User: The target is a type II toxin-antitoxin system PemK/MazF family toxin from Leclercia adecarboxylata.

Target sequence: MTQKTTNSSSTPAKHKQYPLPALGSIVLAAFPEDPSPVPGDKPVLPKDRPALVLKVDKIGGNVTVAYGTSQKVDPGNIYPTEFVVSPTDIDFEYTGLLKKTKFDVGHIVTLPYTSEFFTVPRKRQGKPIPTTPRIGILSLSYLSDIQKANGNAAKK

Starting nanobody, numbered sequentially: QVQLQESGGGLVQPGGSLRLSCAASGRTSYDDVDGWFRQAPGKGREFVASITLLLGDTDYTDSVKGRFTISRDNAKNTMYLQMNNLKPEDTATYYCARSDSSDGGRRPEDYQHWGQGTQVTVSS

Structure prediction before any mutation:
């Protein structure tokens, strides 16, 4: 599977660099959306989405992530490169997710782990003030699902 | 504390097959890389194969490509090395190893945890 690397800016960074997350972390990422092609329409603002951290580049300050979505998560809509995290899973509470989510290991991107591409979650009542984009972590029970999806993404 | 234990070594004829196992206990992390190394008498430890925990990506030294397959049973926390078409030059003590860093590579120095070794002897 072709992986698209999003280059870091070559100019001095104007964005906060966050401490790099552990592999398997779920982080809140800005999901770029296409601007409207219709003149006069308002641009569509980036939508924040959960993203699964698959690789970390400690020297460059980058992470490689798979974006998550809660859309098209029924069994007939799951590609072989995808896997599902469900609220019925025993370890769902540690993910920081609110609903059934799929991640596509076949569509990954490498981004600087900065405020340009990642969002610190809003404070929730009764919870500590978040200081990084991390919202949770996948337990090791998902290893086989992740590896199967990755193996399917690597087929040529 | 990570502990590793190899099994499955033995005496086999050229062209034969063996499967090595490496049972792991203790801490397991997505950053882990599991590997197999071997050491023939009078030589240093040589990289054979590795597998990353999170993605299951594999790497092999050239002399074993197409003959050896590294794999992992995640539920058992056990790594395997399937060795086919064995040759006398494969004779060595085989060690499993684990690196705590996802950047673990081919050097023995990249790995912090080691098994005690299991002997593989390929002889007619």
């Amino acid at each position: 599977m072709t992986q698209k690397t999003t280059n870091s800016s070559s100019t001095p960074a104007k964005h906060k660099q966050y401490p790099l997350p552990a592999l398997g972390s779920i982080v809140l990422a800005a999901f770029p959306e296409d601007p409207s092609p219709v003149p006069g329409d308002k641009p569509v603002l980036p939508k924040d989405r959960p993203a699964l951290v698959l690789k970390v580049d400690k020297i460059g300050g980058n992470v490689t992530v798979a974006y998550g979505t809660s859309q098209k998560v029924d069994p007939g809509n799951i590609y072989p490169t995808e896997f599902v995290v469900s609220p019925t899973d025993i370890d769902f509470e540690y993910t920081g997710l609110l609903k059934k989510t799929k991640f596509d290991v076949g569509h990954i991107v490498t981004l600087p782990y900065t405020s340009e591409f990642f969002t610190v979650p809003r404070k929730r009542q009764g919870k500590p003030i978040p200081t990084t984009p991390r919202i949770g972590i996948l337990s090791l029970s998902y290893l086989s699902d992740i590896q199967k999806a990755n193996g399917n993404a690597a087929k040529k | 504390q990570v502990q590793l234990q190899e099994s499955g070594g033995g005496l086999v004829q050229p062209g034969g097959s063996l499967r090595l196992s490496c049972a792991a206990s203790g801490r397991t992390s997505y950053d882990d890389v599991d590997g197999w190394f071997r050491q023939a008498p009078g030589k240093g430890r040589e990289f054979v194969a590795s597998i990353t925990l999170l993605l299951g990506d594999t790497d092999y030294t050239d002399s074993v490509k197409g003959r050896f397959t590294i794999s992992r049973d995640n539920a058992k926390n056990t790594m395997y090395l399937q060795m086919n078409n064995l040759k006398p030059e494969d004779t060595a003590t085989y060690y499993c190893a684990r690196s705590d860093s996802s950047d673990g590579g081919r050097r023995p120095e990249d790995y912090q945890h080691w098994g005690q070794g299991t002997q593989v002897t390929v002889s007619s």

Advisor: All structures and binding effects here are computed, not measured.

User: Does D31N+L53F+D57Q leave the binder binding better or worse?

Advisor: Worse, by prediction, so the start remains the working design. N31 still meets target L23, but F53 loses target L143, and Q57 drops the hydrogen bond to target N150. Binder T28 also leaves target L140. Any of these losses could contribute.

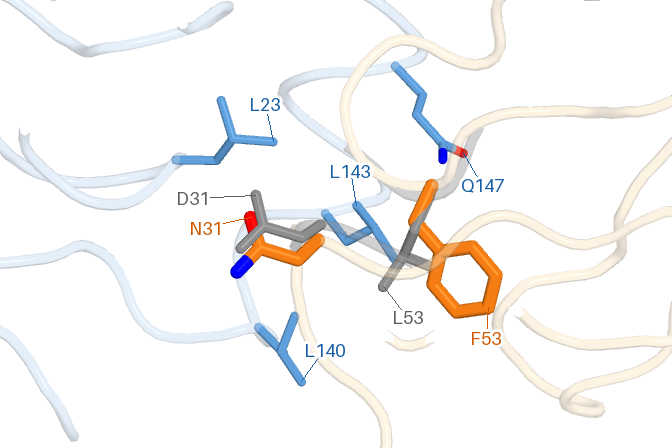
L53F and D31N near target L23, L143 and Q147, with old side chains gray, new ones orange and target residues blue. The close-ups each come from a single predicted structure, whose polar contacts are dashed; the text goes by what most predictions agree on, which may be fewer bonds.

User: What's the verdict on D31P?

Advisor: Unfavourable, with weaker predicted binding. Proline only grazes target L23, while binder T28 loses target L140 and binder Y30 loses target L138 and L143. Its rigid backbone may distort CDR1. Binder S102 gains a hydrogen bond, but binder D103 approaches the like-charged target D57.

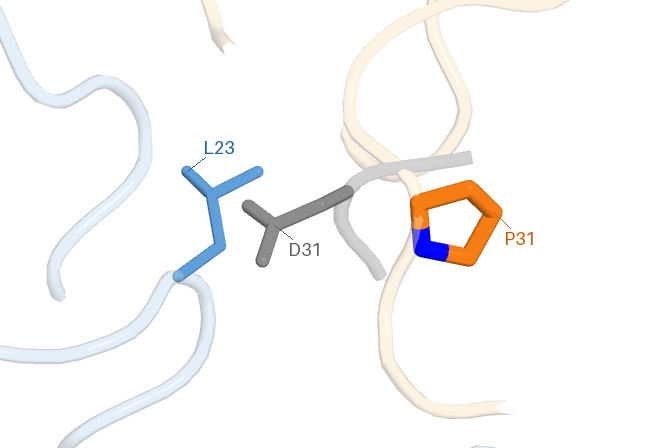
D31P beside target L23.

User: Does T28Y+L53K+L55F make the binder less effective?

Advisor: Yes, far less in the prediction, which yields no reliable complex. The original residues touch target L140, L143 and L54, respectively. Added charge or bulk may suit these leucines poorly, but the replacements cannot be judged separately.

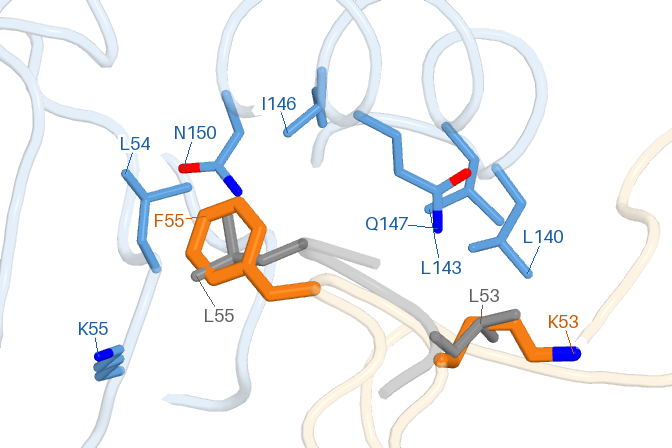
L55F and L53K near target L54, L143 and N150.

User: How does Y30V alter the interaction?

Advisor: It is predicted to enhance it, and this mutant becomes the working design. Valine keeps target S139, L140 and L143, giving up tyrosine's other contacts and its hydrogen bonds to the target backbone. In CDR2, binder L54 gains target G24, and binder L55 trades target K55 for I146. Perhaps this leucine-rich patch prefers a wholly nonpolar side chain at position 30.

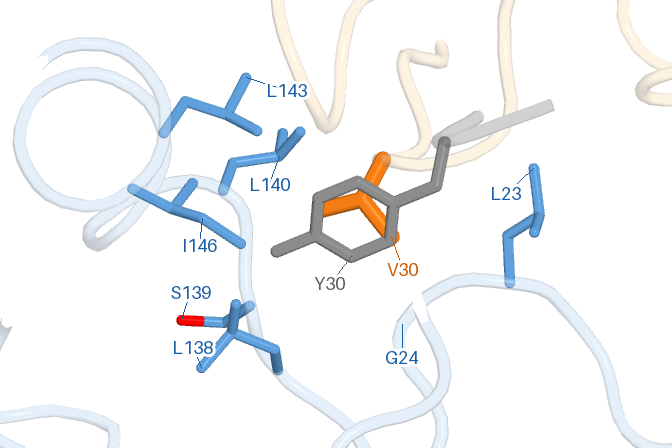
Y30V among target L23, L138, S139, L140 and L143.

User: Suppose T52R+L53F+L55G is introduced. What happens to binding?

Advisor: It is expected to weaken sharply, and the mutant cannot be placed with confidence. Glycine removes the side chain lying against target L54, I146 and N150, while arginine adds bulk and charge where threonine skims target Q147. The damage could come from any of the three.

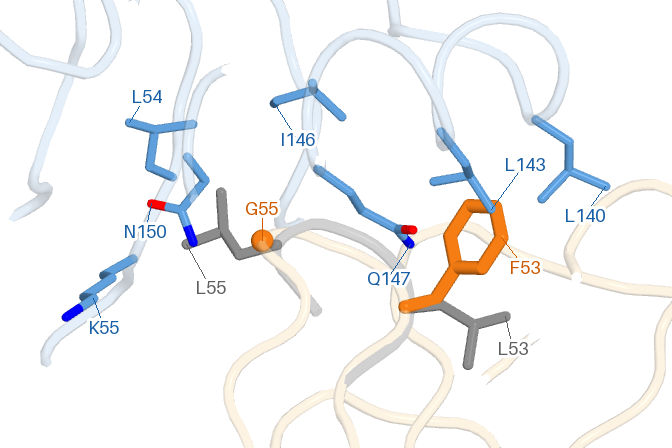
L55G and L53F near target L54, L143 and N150, with the mutant overlaid on the earlier design's pose.

User: Is binding better or worse with D31Q+L54S+G56L?

Advisor: Far worse, as modelled, with no dependable binding position. Binder L54 normally nestles against target L23, G24, L54 and I146. A small, polar serine would plausibly leave that hydrophobic patch unfilled, although it is not tested alone.

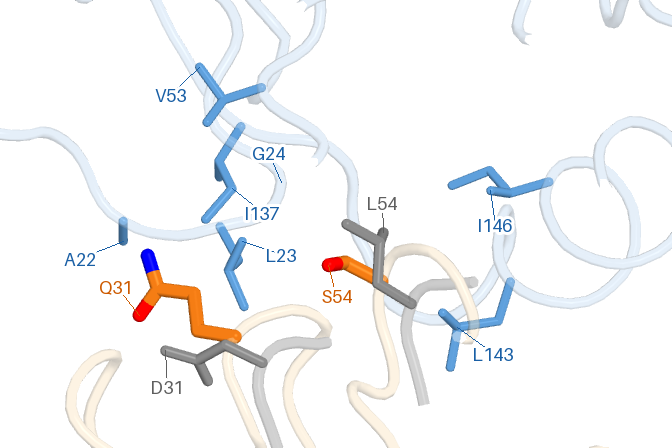
L54S and D31Q near target L23, G24 and I146.

User: What's the verdict on V30A+G56I+S102G?

Advisor: Strongly unfavourable for predicted binding, and the docking is uncertain. Alanine offers less surface to target L140 and L143, glycine removes the side chain touching target L23, and isoleucine stiffens the backbone near target Q147. Which matters most is unclear.

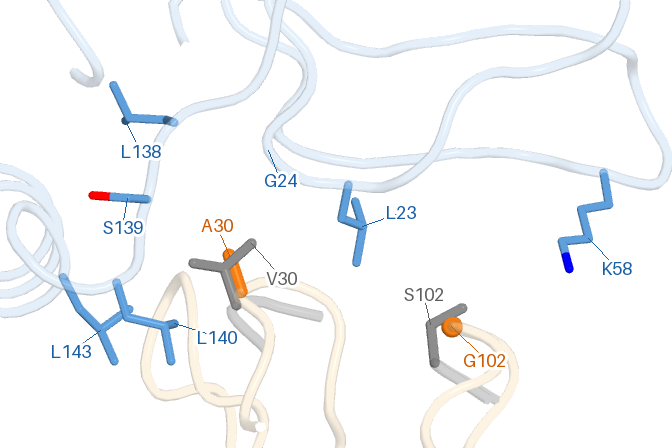
V30A and S102G near target L23, L140 and L143.

User: Does G56L alone make the binder less effective?

Advisor: No, it is predicted to be about equally effective, so the working design keeps glycine. Leucine rests against target Q147, and CDR1 gains target L138 and A22. However, binder L53 loses target L143, and binder D57 loses its hydrogen bond to target N150. These changes may cancel out.

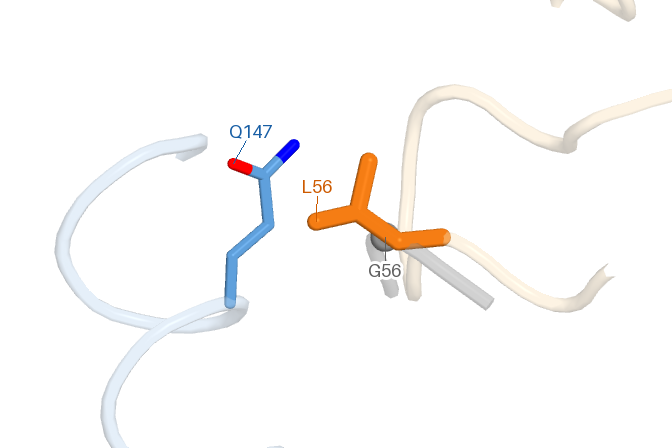
G56L beside target Q147.

User: How does S29N+L54M+L55V alter the interaction?

Advisor: The modelled interaction is greatly diminished, leaving no trustworthy arrangement. Binder S29 only brushes target L140, whereas both binder leucines contact target L54 and I146. Their replacements are still hydrophobic, so shape may matter too, though the asparagine could share the blame.

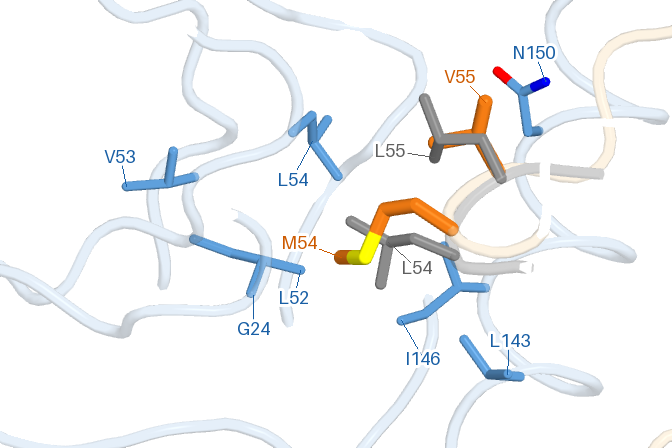
L54M and L55V near target L54, I146 and N150.

User: What happens with L55G by itself?

Advisor: Predicted binding falls steeply, with no credible complex. This isolates binder L55, which lies against target L54, I146 and N150 and hydrogen-bonds to N150 through its backbone. Glycine could still make that bond, so lost nonpolar contact or a looser loop is the likelier cause. This replacement could also account for the result with T52R+L53F+L55G.

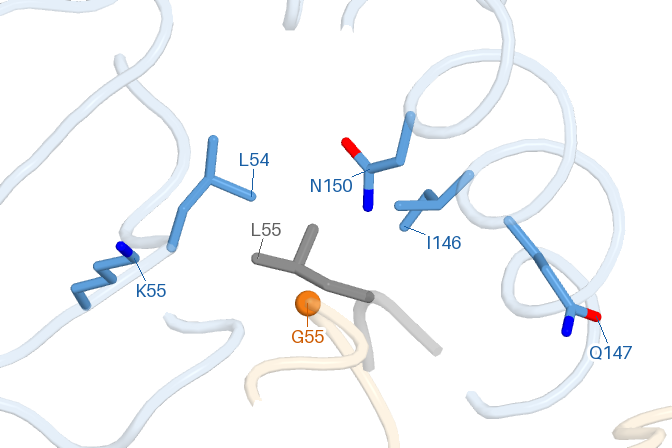
L55G near target L54, I146 and N150.

User: Does L53K+L54W+G56Y leave binding better or worse?

Advisor: Much worse by prediction, and the mutant finds no convincing fit. Lysine brings charge to the position beside target L143, while large rings may crowd target L23, I146 and Q147. Their separate effects are unknown.

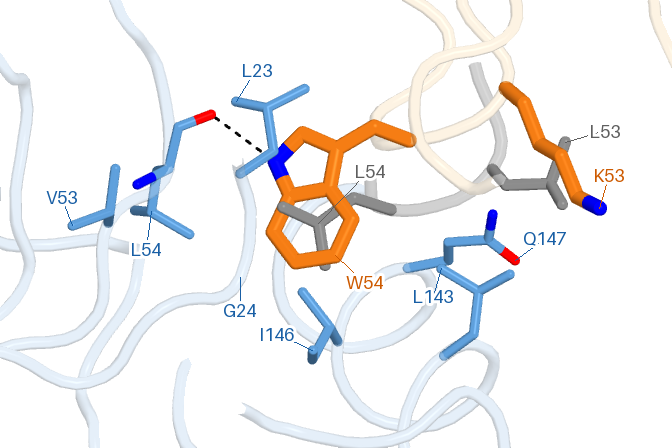
L54W and L53K near target L23, L143 and I146.

User: What's the verdict on S29E+D31E+D57S?

Advisor: Neutral. Predicted binding is about the same, and the working design stands. E29 remains at the fringe of target L140, and E31 keeps target L23. S57 loses the hydrogen bond to target N150, which suggests that bond is dispensable.

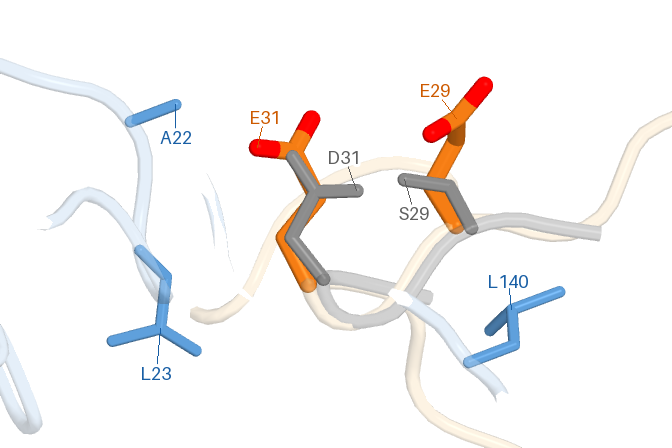
D31E and S29E near target A22, L23 and L140.

User: Does V30F+D31E+L54F make the binder less effective?

Advisor: No, the prediction makes it more effective, and it becomes the working design. F30 regains target L23, G24 and L138, covering tyrosine's old patch without a hydroxyl. E31 now hydrogen-bonds to the backbone of target L23. F54 keeps leucine's partners, while binder L55 shifts from target I146 to K55. Broader nonpolar coverage may help, but no single replacement can be credited.

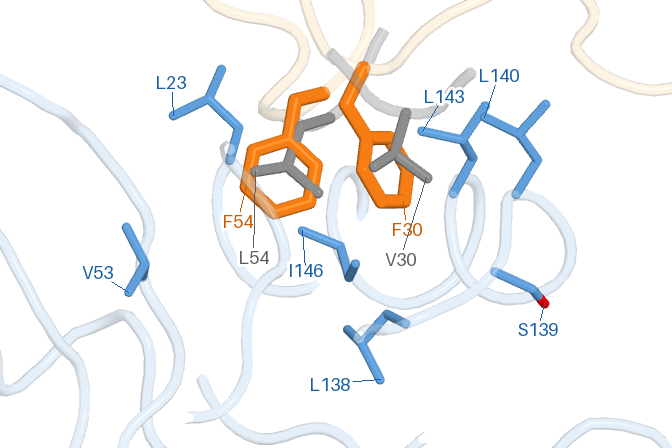
L54F and V30F near target L23, L138, L143 and I146.

User: How does L53I+F54L+G56L alter the interaction?

Advisor: The computed interaction is enhanced, so all three enter the working design. I53 keeps target L143 and the backbone hydrogen bond to target Q147. The restored L54 holds target L23, L54 and I146, and L56 leans on target Q147. Binder D57 swaps its bond with target N150 for a salt bridge to target K55, while binder T28 leaves target L140. G56L alone is neutral in the earlier setting, so the gain may come from its neighbours or the combination.

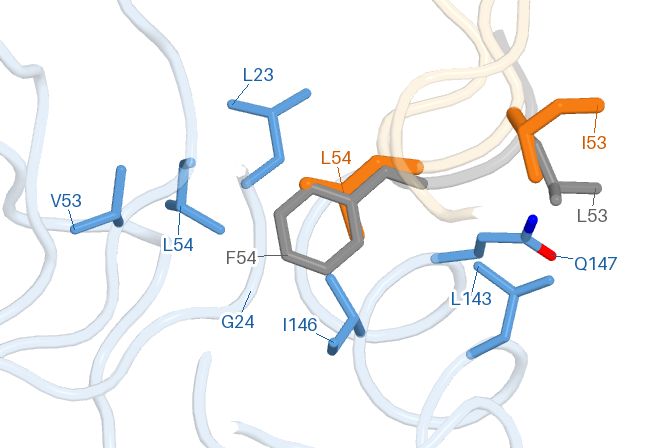
F54L and L53I near target L23, L54, L143 and I146.

User: Suppose S102R is introduced. What happens to binding?

Advisor: Little change is predicted, and serine stays. This CDR3 serine hardly reaches target L23, and arginine sits near the positively charged target K58. Any repulsion seems minor, perhaps because the position is peripheral.

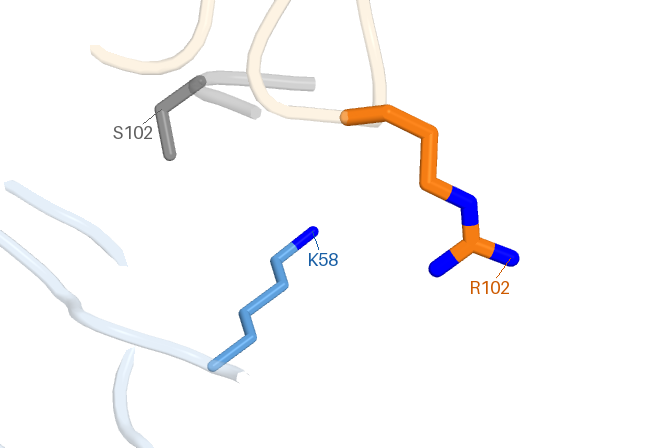
S102R beside target K58, with the old binder overlaid on the new pose.

User: Which design is best overall, and what does this target want?

Advisor: The best carries Y30F+D31E+L53I+G56L relative to the start. It has a confidently modelled interface and far better predicted binding.

Final sequence: QVQLQESGGGLVQPGGSLRLSCAASGRTSFEDVDGWFRQAPGKGREFVASITILLLDTDYTDSVKGRFTISRDNAKNTMYLQMNNLKPEDTATYYCARSDSSDGGRRPEDYQHWGQGTQVTVSS

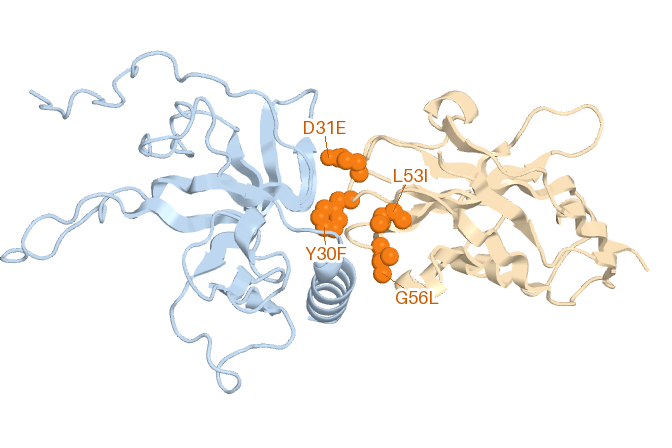
The final complex, with the target pale blue, the binder pale orange and side chains that differ from the start as orange spheres.

The predictions favor nonpolar coverage of target L23, L54 and the helix bearing L140, L143 and I146. Binder position 30 does well with valine or, in combination, phenylalanine. CDR2 suits isoleucine or leucine at 53, leucine or phenylalanine at 54, and leucine at 55, the clearest individual requirement. Leucine also fits at 56.

Polar contacts surround this core. Binder E31 bonds to the backbone of target L23, and framework N74 bonds to target S144 and Q147. Binder D57 and D103 form salt bridges with target K55 and K58, although the individual value of these contacts is untested.

The predictions argue against glycine at 55 and proline at 31. Less certainly, since they appear only in combinations, they also disfavor alanine at 30, lysine or phenylalanine at 53, serine, methionine or tryptophan at 54, and valine or phenylalanine at 55.